# Side-chain swaps in an antibody Fv modelled against ParE

A helical lysine, surrounded by acidic and hydrophobic antibody side chains, was the most distinctive residue of the site studied on the bacterial protein ParE. The binder was an antibody Fv, with its heavy and light chains each numbered sequentially. All structures and binding effects described here were computed estimates and would need confirmation by experiment.

Target sequence: MQIKWLKKALINLEHSAEYLQEQNPQSARDFVKEVHELTELLKANPAMGRPGRVFGTRELILQKFPYIIPYRVKDNRIEILRVFPTRMNQPDFW

Starting Fv: VH: QVQLVQSGAEVQKPGASVKVSCKASGYNFTDYVVNWVRQATGQGLEWMGWMDDDPDQSGYAQKFQGRVTLTRNTSISTAYMELTSLRSEDTAVYYCATEDTTNPPKYRGFQYWGQGTLVTVSS VL: DIQLTQSPSSLSASVGDSVTITCRASQGISNNLAWYQQRPGKVPEVLIYAASSLQSGVPSRFSGSGSGTDFTLTISSLQPEDVATYYCQKLLDYVPTFGQGTRLEIK

That lysine, target Lys7, lay on a helix that also presented Lys8, Leu10, Ile11 and Glu14. Neighbouring target strands supplied Trp5 and a basic patch of Lys4, Arg72, Lys74 and Arg77. Each design was built on the running best, initially the starting Fv, and compared with it.

## Design 1

Serine in place of heavy Glu99 was predicted to destabilize the complex greatly. The glutamate, in CDR-H3, had lain against target Lys7 and formed a salt bridge with it. Serine is uncharged and much shorter, so it probably could do neither, although the variant gave no reliable pose to inspect.

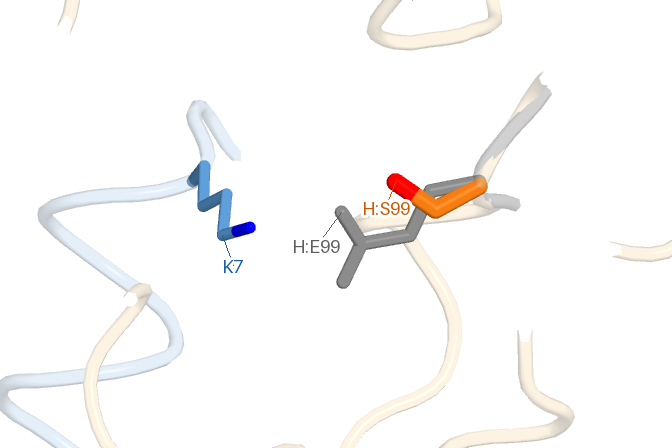
Serine in place of heavy Glu99, overlaid on the earlier pose, with the old side chain gray, the new one orange and target Lys7 blue. Only one of the repeated predictions is pictured each time, with dashes for its possible hydrogen bonds; the text follows the consensus of the predictions, so the two can differ.

## Design 2

With tyrosine in place of heavy Glu99, a large destabilization was again predicted. This variant could not be placed confidently on the target either. Since a small and a large neutral side chain fared alike, the likeliest common cause was loss of the carboxylate that paired with target Lys7.

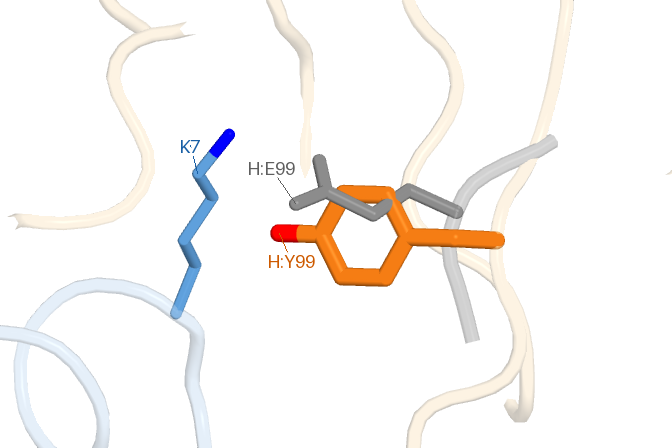
Tyrosine in place of heavy Glu99, overlaid on the earlier pose beside target Lys7.

## Design 3

Glycine in place of heavy Asp52 was predicted to destabilize the complex. This CDR-H2 aspartate had formed a salt bridge with target Lys4, rested on Leu6 and hydrogen-bonded to the Lys7 backbone. Glycine made no lasting contact. Heavy Asp53 took over the Leu6 and Lys7 contacts and left the like-charged target Glu79, but gave up its bridge to Arg77. One aspartate apparently could not cover both roles.

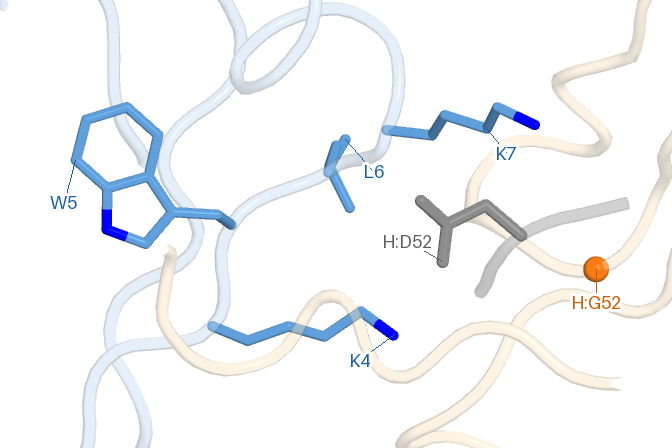
Glycine in place of heavy Asp52, with target Lys4, Trp5, Leu6 and Lys7.

## Design 4

Serine in place of heavy Gln57, together with methionine in place of heavy Pro104, left predicted stability about the same. In CDR-H2, the shorter serine lost the glutamine's packing on target Leu6 and only grazed Lys8. In CDR-H3, methionine reached target Trp5, whereas the proline had made no consistent contact. Heavy Asp54 also lost its bridge to target Arg72. Gains and losses may have cancelled, and neither swap was kept.

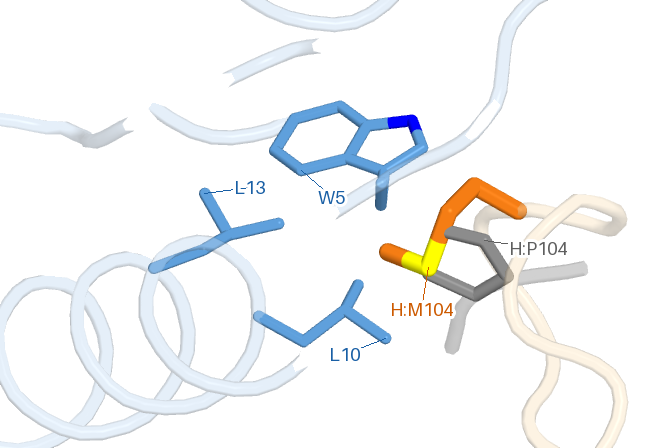
Methionine in place of heavy Pro104, with target Trp5, Leu10 and Leu13.

## Design 5

Serine in place of heavy Thr102 and aspartate in place of heavy Gln111 were together predicted to stabilize the complex. Neither CDR-H3 position held a steady target contact before or after, although heavy Asp53 gained a salt bridge to target Arg72. An altered loop conformation or extra negative charge facing a basic site might have helped, but the swaps were not tested separately. This design became the running best, and in its model heavy Pro104 rested on target Trp5 and Leu10.

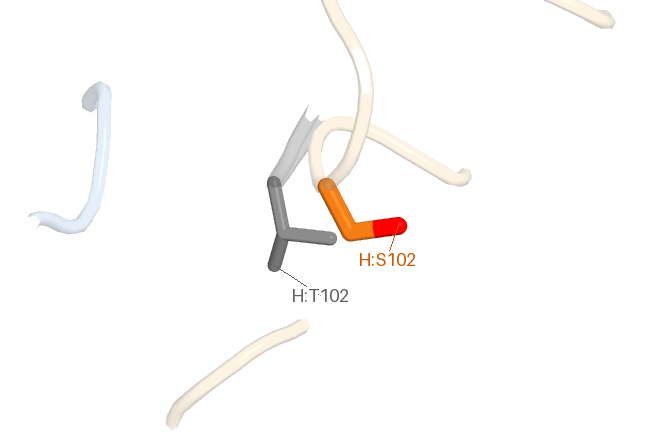
Serine in place of heavy Thr102, with no target residue near enough to be drawn.

## Design 6

A large predicted destabilization followed from methionine in place of heavy Pro104 combined with tyrosine in place of light Leu92. Methionine kept the contact with target Leu10 but lost Trp5. In CDR-L3, the leucine had packed against target Glu14, whereas tyrosine lay on His15 and made a backbone hydrogen bond with it. Heavy Asp31 lost its bridge to target Arg77, and heavy Asp54 came close to the like-charged Glu79. The larger side chains may have shifted the Fv, though neither could be blamed alone.

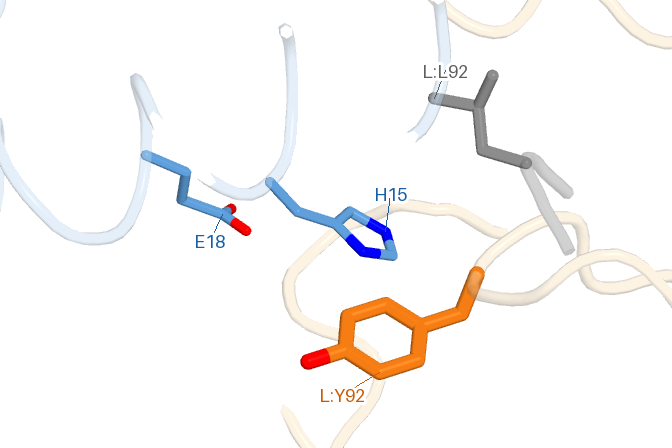
Tyrosine in place of light Leu92 near target His15 and Glu18, with the old binder overlaid on the new pose.

## Design 7

Arginine in place of heavy Asp31 was predicted to make the complex less stable. The CDR-H1 aspartate had paired with target Arg77, while arginine merely brushed that residue and Lys4. Salt bridges from heavy Asp53 to target Arg72 and from heavy Asp54 to target Lys74 also disappeared. A long, positive side chain facing the basic patch plausibly disturbed the neighbouring pairs.

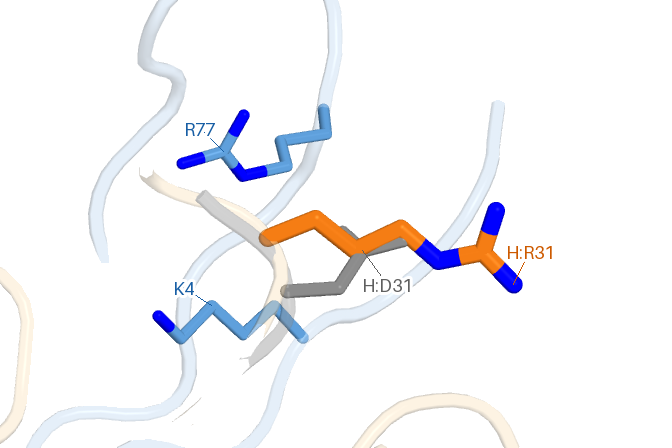
Arginine in place of heavy Asp31, with target Lys4 and Arg77.

## Design 8

Tryptophan in place of heavy Val33, with isoleucine in place of heavy Pro104, was predicted to destabilize the complex severely. The CDR-H1 valine had packed on target Lys7, and tryptophan spread across Leu6, Lys7 and Leu10. Isoleucine retained target Leu10 but not Trp5, and heavy Asp53 lost its bridges to target Arg72 and Lys74. Crowding by the indole or loss of the proline's shape could each have outweighed the broader packing.

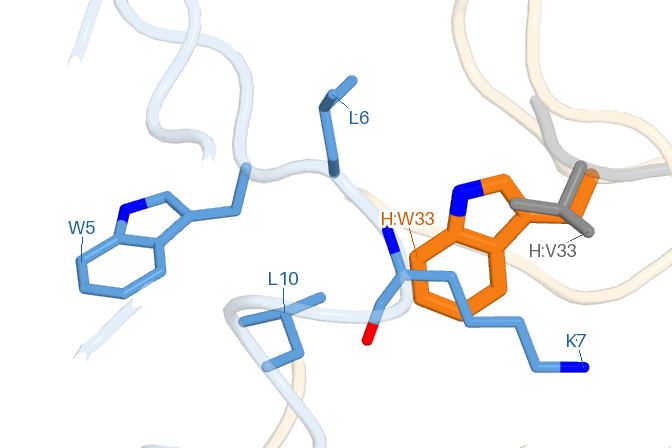
Tryptophan in place of heavy Val33, with target Trp5, Leu6, Lys7 and Leu10.

## Design 9

Glutamate in place of heavy Val33 produced a large drop in predicted stability. It traded the valine's packing on target Lys7 for a salt bridge to the same residue. Meanwhile, heavy Trp50 came off target Lys8, heavy Asp52 came off Leu6, and heavy Asp31 lost its bridge to Arg77. With heavy Glu99 already pairing with the lysine, this position seemed better suited to a compact nonpolar group than to another carboxylate, which is costly to bury.

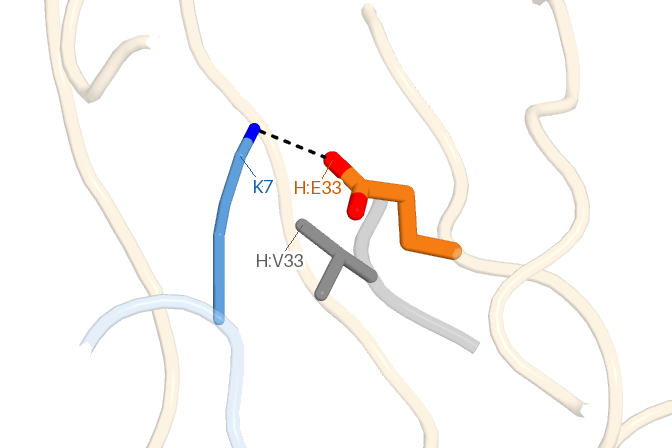
Glutamate in place of heavy Val33, with target Lys7.

## Design 10

The complex was predicted to be destabilized by alanine in place of heavy Asp54. This CDR-H2 aspartate had bridged target Arg72 and Lys74, whereas alanine scarcely reached Arg72. Heavy Asp53 lost its own bridge to that arginine as well, suggesting that the adjacent aspartates engaged the basic strand as a unit.

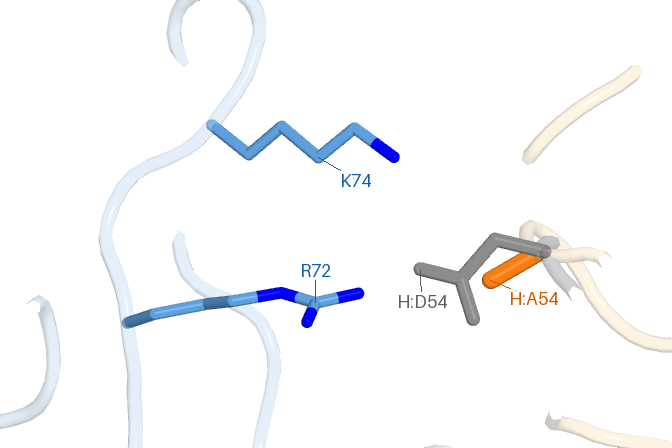
Alanine in place of heavy Asp54, with target Arg72 and Lys74.

## Design 11

Arginine in place of heavy Pro104 was predicted to destabilize the complex greatly. The proline had sat on target Trp5 and Leu10, and no dependable pose emerged for the variant. A flexible, charged side chain would be a poor match for that hydrophobic surface, and the loop may also have missed the proline's rigidity.

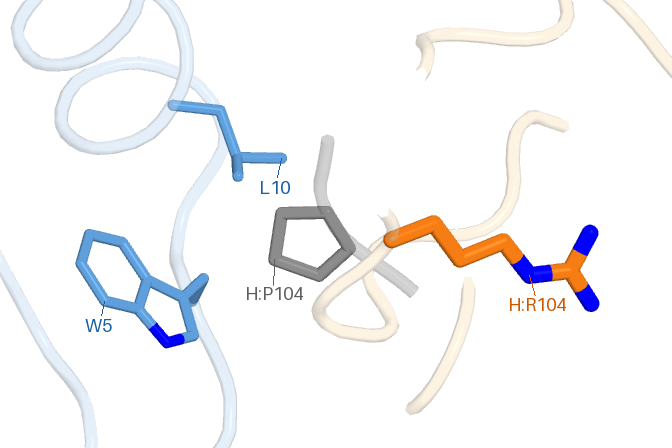
Arginine in place of heavy Pro104, overlaid on the earlier pose with target Trp5 and Leu10.

## Design 12

Little change in stability was predicted for asparagine in place of heavy Gln57 plus tyrosine in place of heavy Pro105. Asparagine stayed on target Leu6, added packing on Lys8, and exchanged a hydrogen bond to the Trp94 backbone for one to the Lys8 backbone. Tyrosine reached target His36 from a CDR-H3 position that had lacked steady contacts. Loss of the heavy Asp53 bridges to target Arg72 and Lys74 may have offset these additions, and the swaps were not retained.

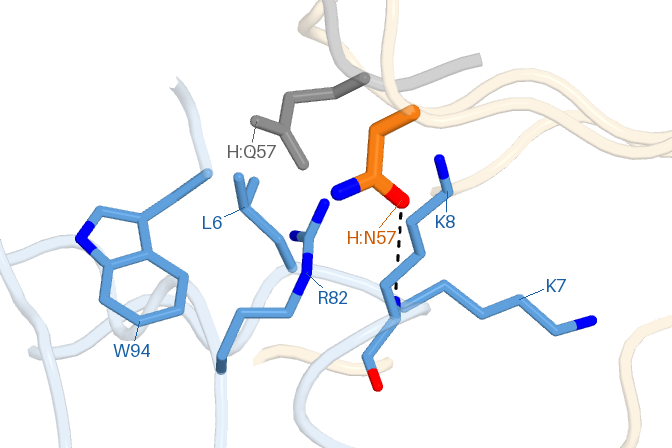
Asparagine in place of heavy Gln57, with target Leu6, Lys7, Lys8, Arg82 and Trp94.

## Design 13

Serine in place of heavy Pro105 was predicted to stabilize the complex. Like the proline, it made no persistent target contact. However, heavy Ser102 gained a backbone-to-backbone hydrogen bond with target Trp5, heavy Gln57 bonded to target Arg82, and light Leu92 made a backbone bond with target His15. Heavy Asp56 lost its backbone bond with target Lys8. Removing the ring may have let CDR-H3 settle against the Trp5 strand. This design became the running best.

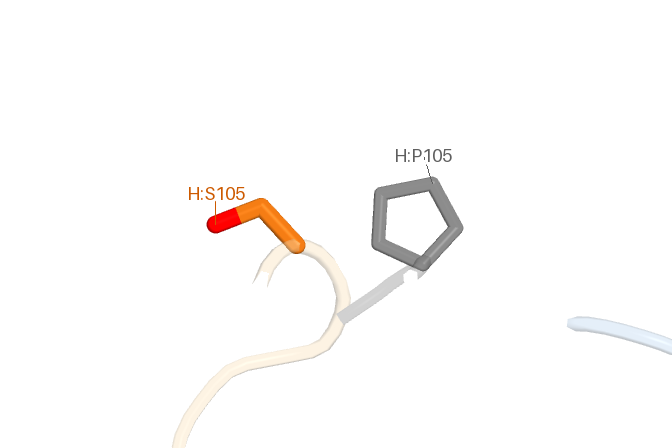
Serine in place of heavy Pro105, with no target residue close enough to be shown.

## Design 14

With asparagine in place of heavy Asp31, predicted stability was essentially unchanged. The backbone hydrogen bond with target Lys4 remained, while the salt bridge to Arg77 was lost. That bridge therefore seemed dispensable, and the penalty for arginine in design 7 more likely reflected its positive charge or bulk. The running best kept the aspartate.

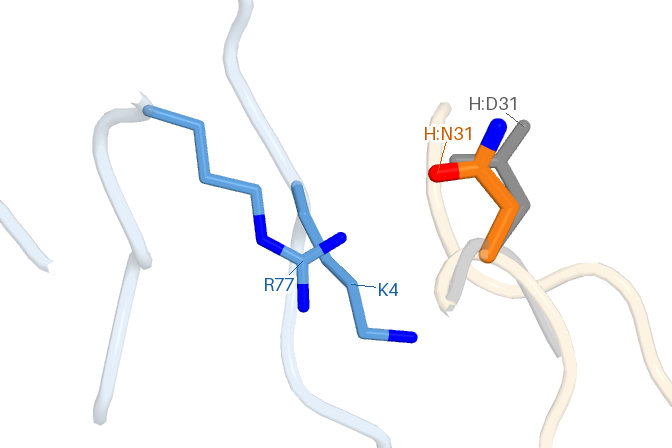
Asparagine in place of heavy Asp31, with target Lys4 and Arg77.

## Design 15

Alanine in place of heavy Tyr32 and arginine in place of heavy Trp50 were jointly predicted to destabilize the complex. Position 32, in CDR-H1, only skimmed target Lys4 with either side chain. The CDR-H2 tryptophan had packed on target Lys7 and Lys8, whereas arginine set a like charge beside Lys7, and heavy Val33 lost its packing there too. Repulsion and lost aromatic cover were plausible causes, though a structural role for the tyrosine could not be excluded.

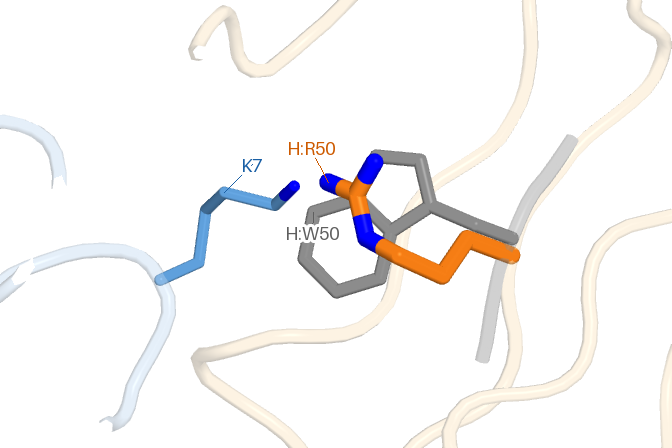
Arginine in place of heavy Trp50 near target Lys7, with the old binder overlaid on the new pose.

## Design 16

Asparagine in place of heavy Asp31, paired with glutamate in place of light Pro96, had no appreciable effect on predicted stability. Asparagine kept the backbone bond with target Lys4 and replaced the Arg77 salt bridge with a hydrogen bond. The CDR-L3 glutamate formed a salt bridge with target Lys7, which the proline had hardly touched. Another acid at this lysine appeared tolerated but brought no evident benefit, and neither swap was kept.

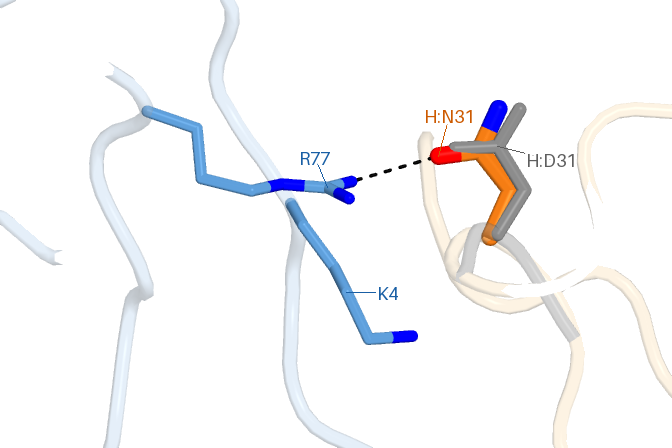
Asparagine in place of heavy Asp31 in the two-swap design, with target Lys4 and Arg77.

## The overall best and the preferences of the site

Design 13 was the overall best, carrying serine in place of heavy Thr102, serine in place of heavy Pro105 and aspartate in place of heavy Gln111. Its interface was modelled confidently, and its complex was predicted to be far more stable than the starting one.

Final Fv: VH: QVQLVQSGAEVQKPGASVKVSCKASGYNFTDYVVNWVRQATGQGLEWMGWMDDDPDQSGYAQKFQGRVTLTRNTSISTAYMELTSLRSEDTAVYYCATEDTSNPSKYRGFDYWGQGTLVTVSS VL: DIQLTQSPSSLSASVGDSVTITCRASQGISNNLAWYQQRPGKVPEVLIYAASSLQSGVPSRFSGSGSGTDFTLTISSLQPEDVATYYCQKLLDYVPTFGQGTRLEIK

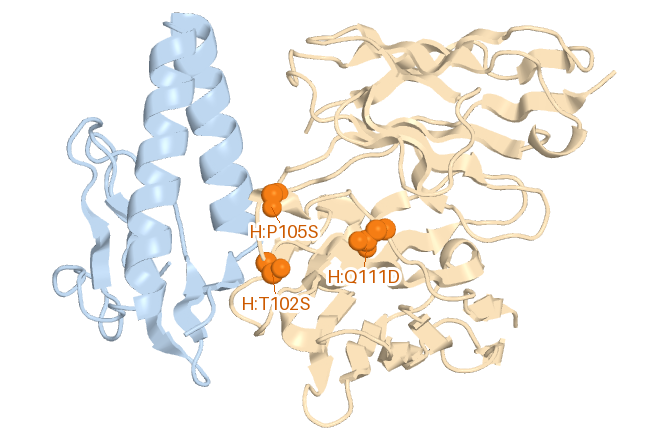
The whole final complex, with ParE pale blue, the Fv pale orange and the side chains that differ from the start as orange spheres.

Around target Lys7, the predictions favored an acid at heavy 99, a compact nonpolar residue at heavy 33 and, less certainly, an aromatic at heavy 50. Against target Lys4, Arg72 and Lys74, they favored aspartates at heavy 52 and 54, with heavy Asp53 alongside. Heavy 31 accepted either aspartate or asparagine.

Target Trp5, Leu10 and Leu13 were well matched by heavy Pro104, while serine was preferred to proline next door at heavy 105. Light Asn32, Leu92 and Tyr94 covered the helix from target Lys8 to Glu18, though none was swapped alone. The retained swaps all lay in CDR-H3 and appeared to act through the loop's fit or overall charge rather than through new side-chain contacts.

The predictions argued against removing the acids at heavy 52, 54 or 99, placing arginine opposite the basic patch or the Trp5 surface, and putting charge, or possibly bulk, at heavy 33.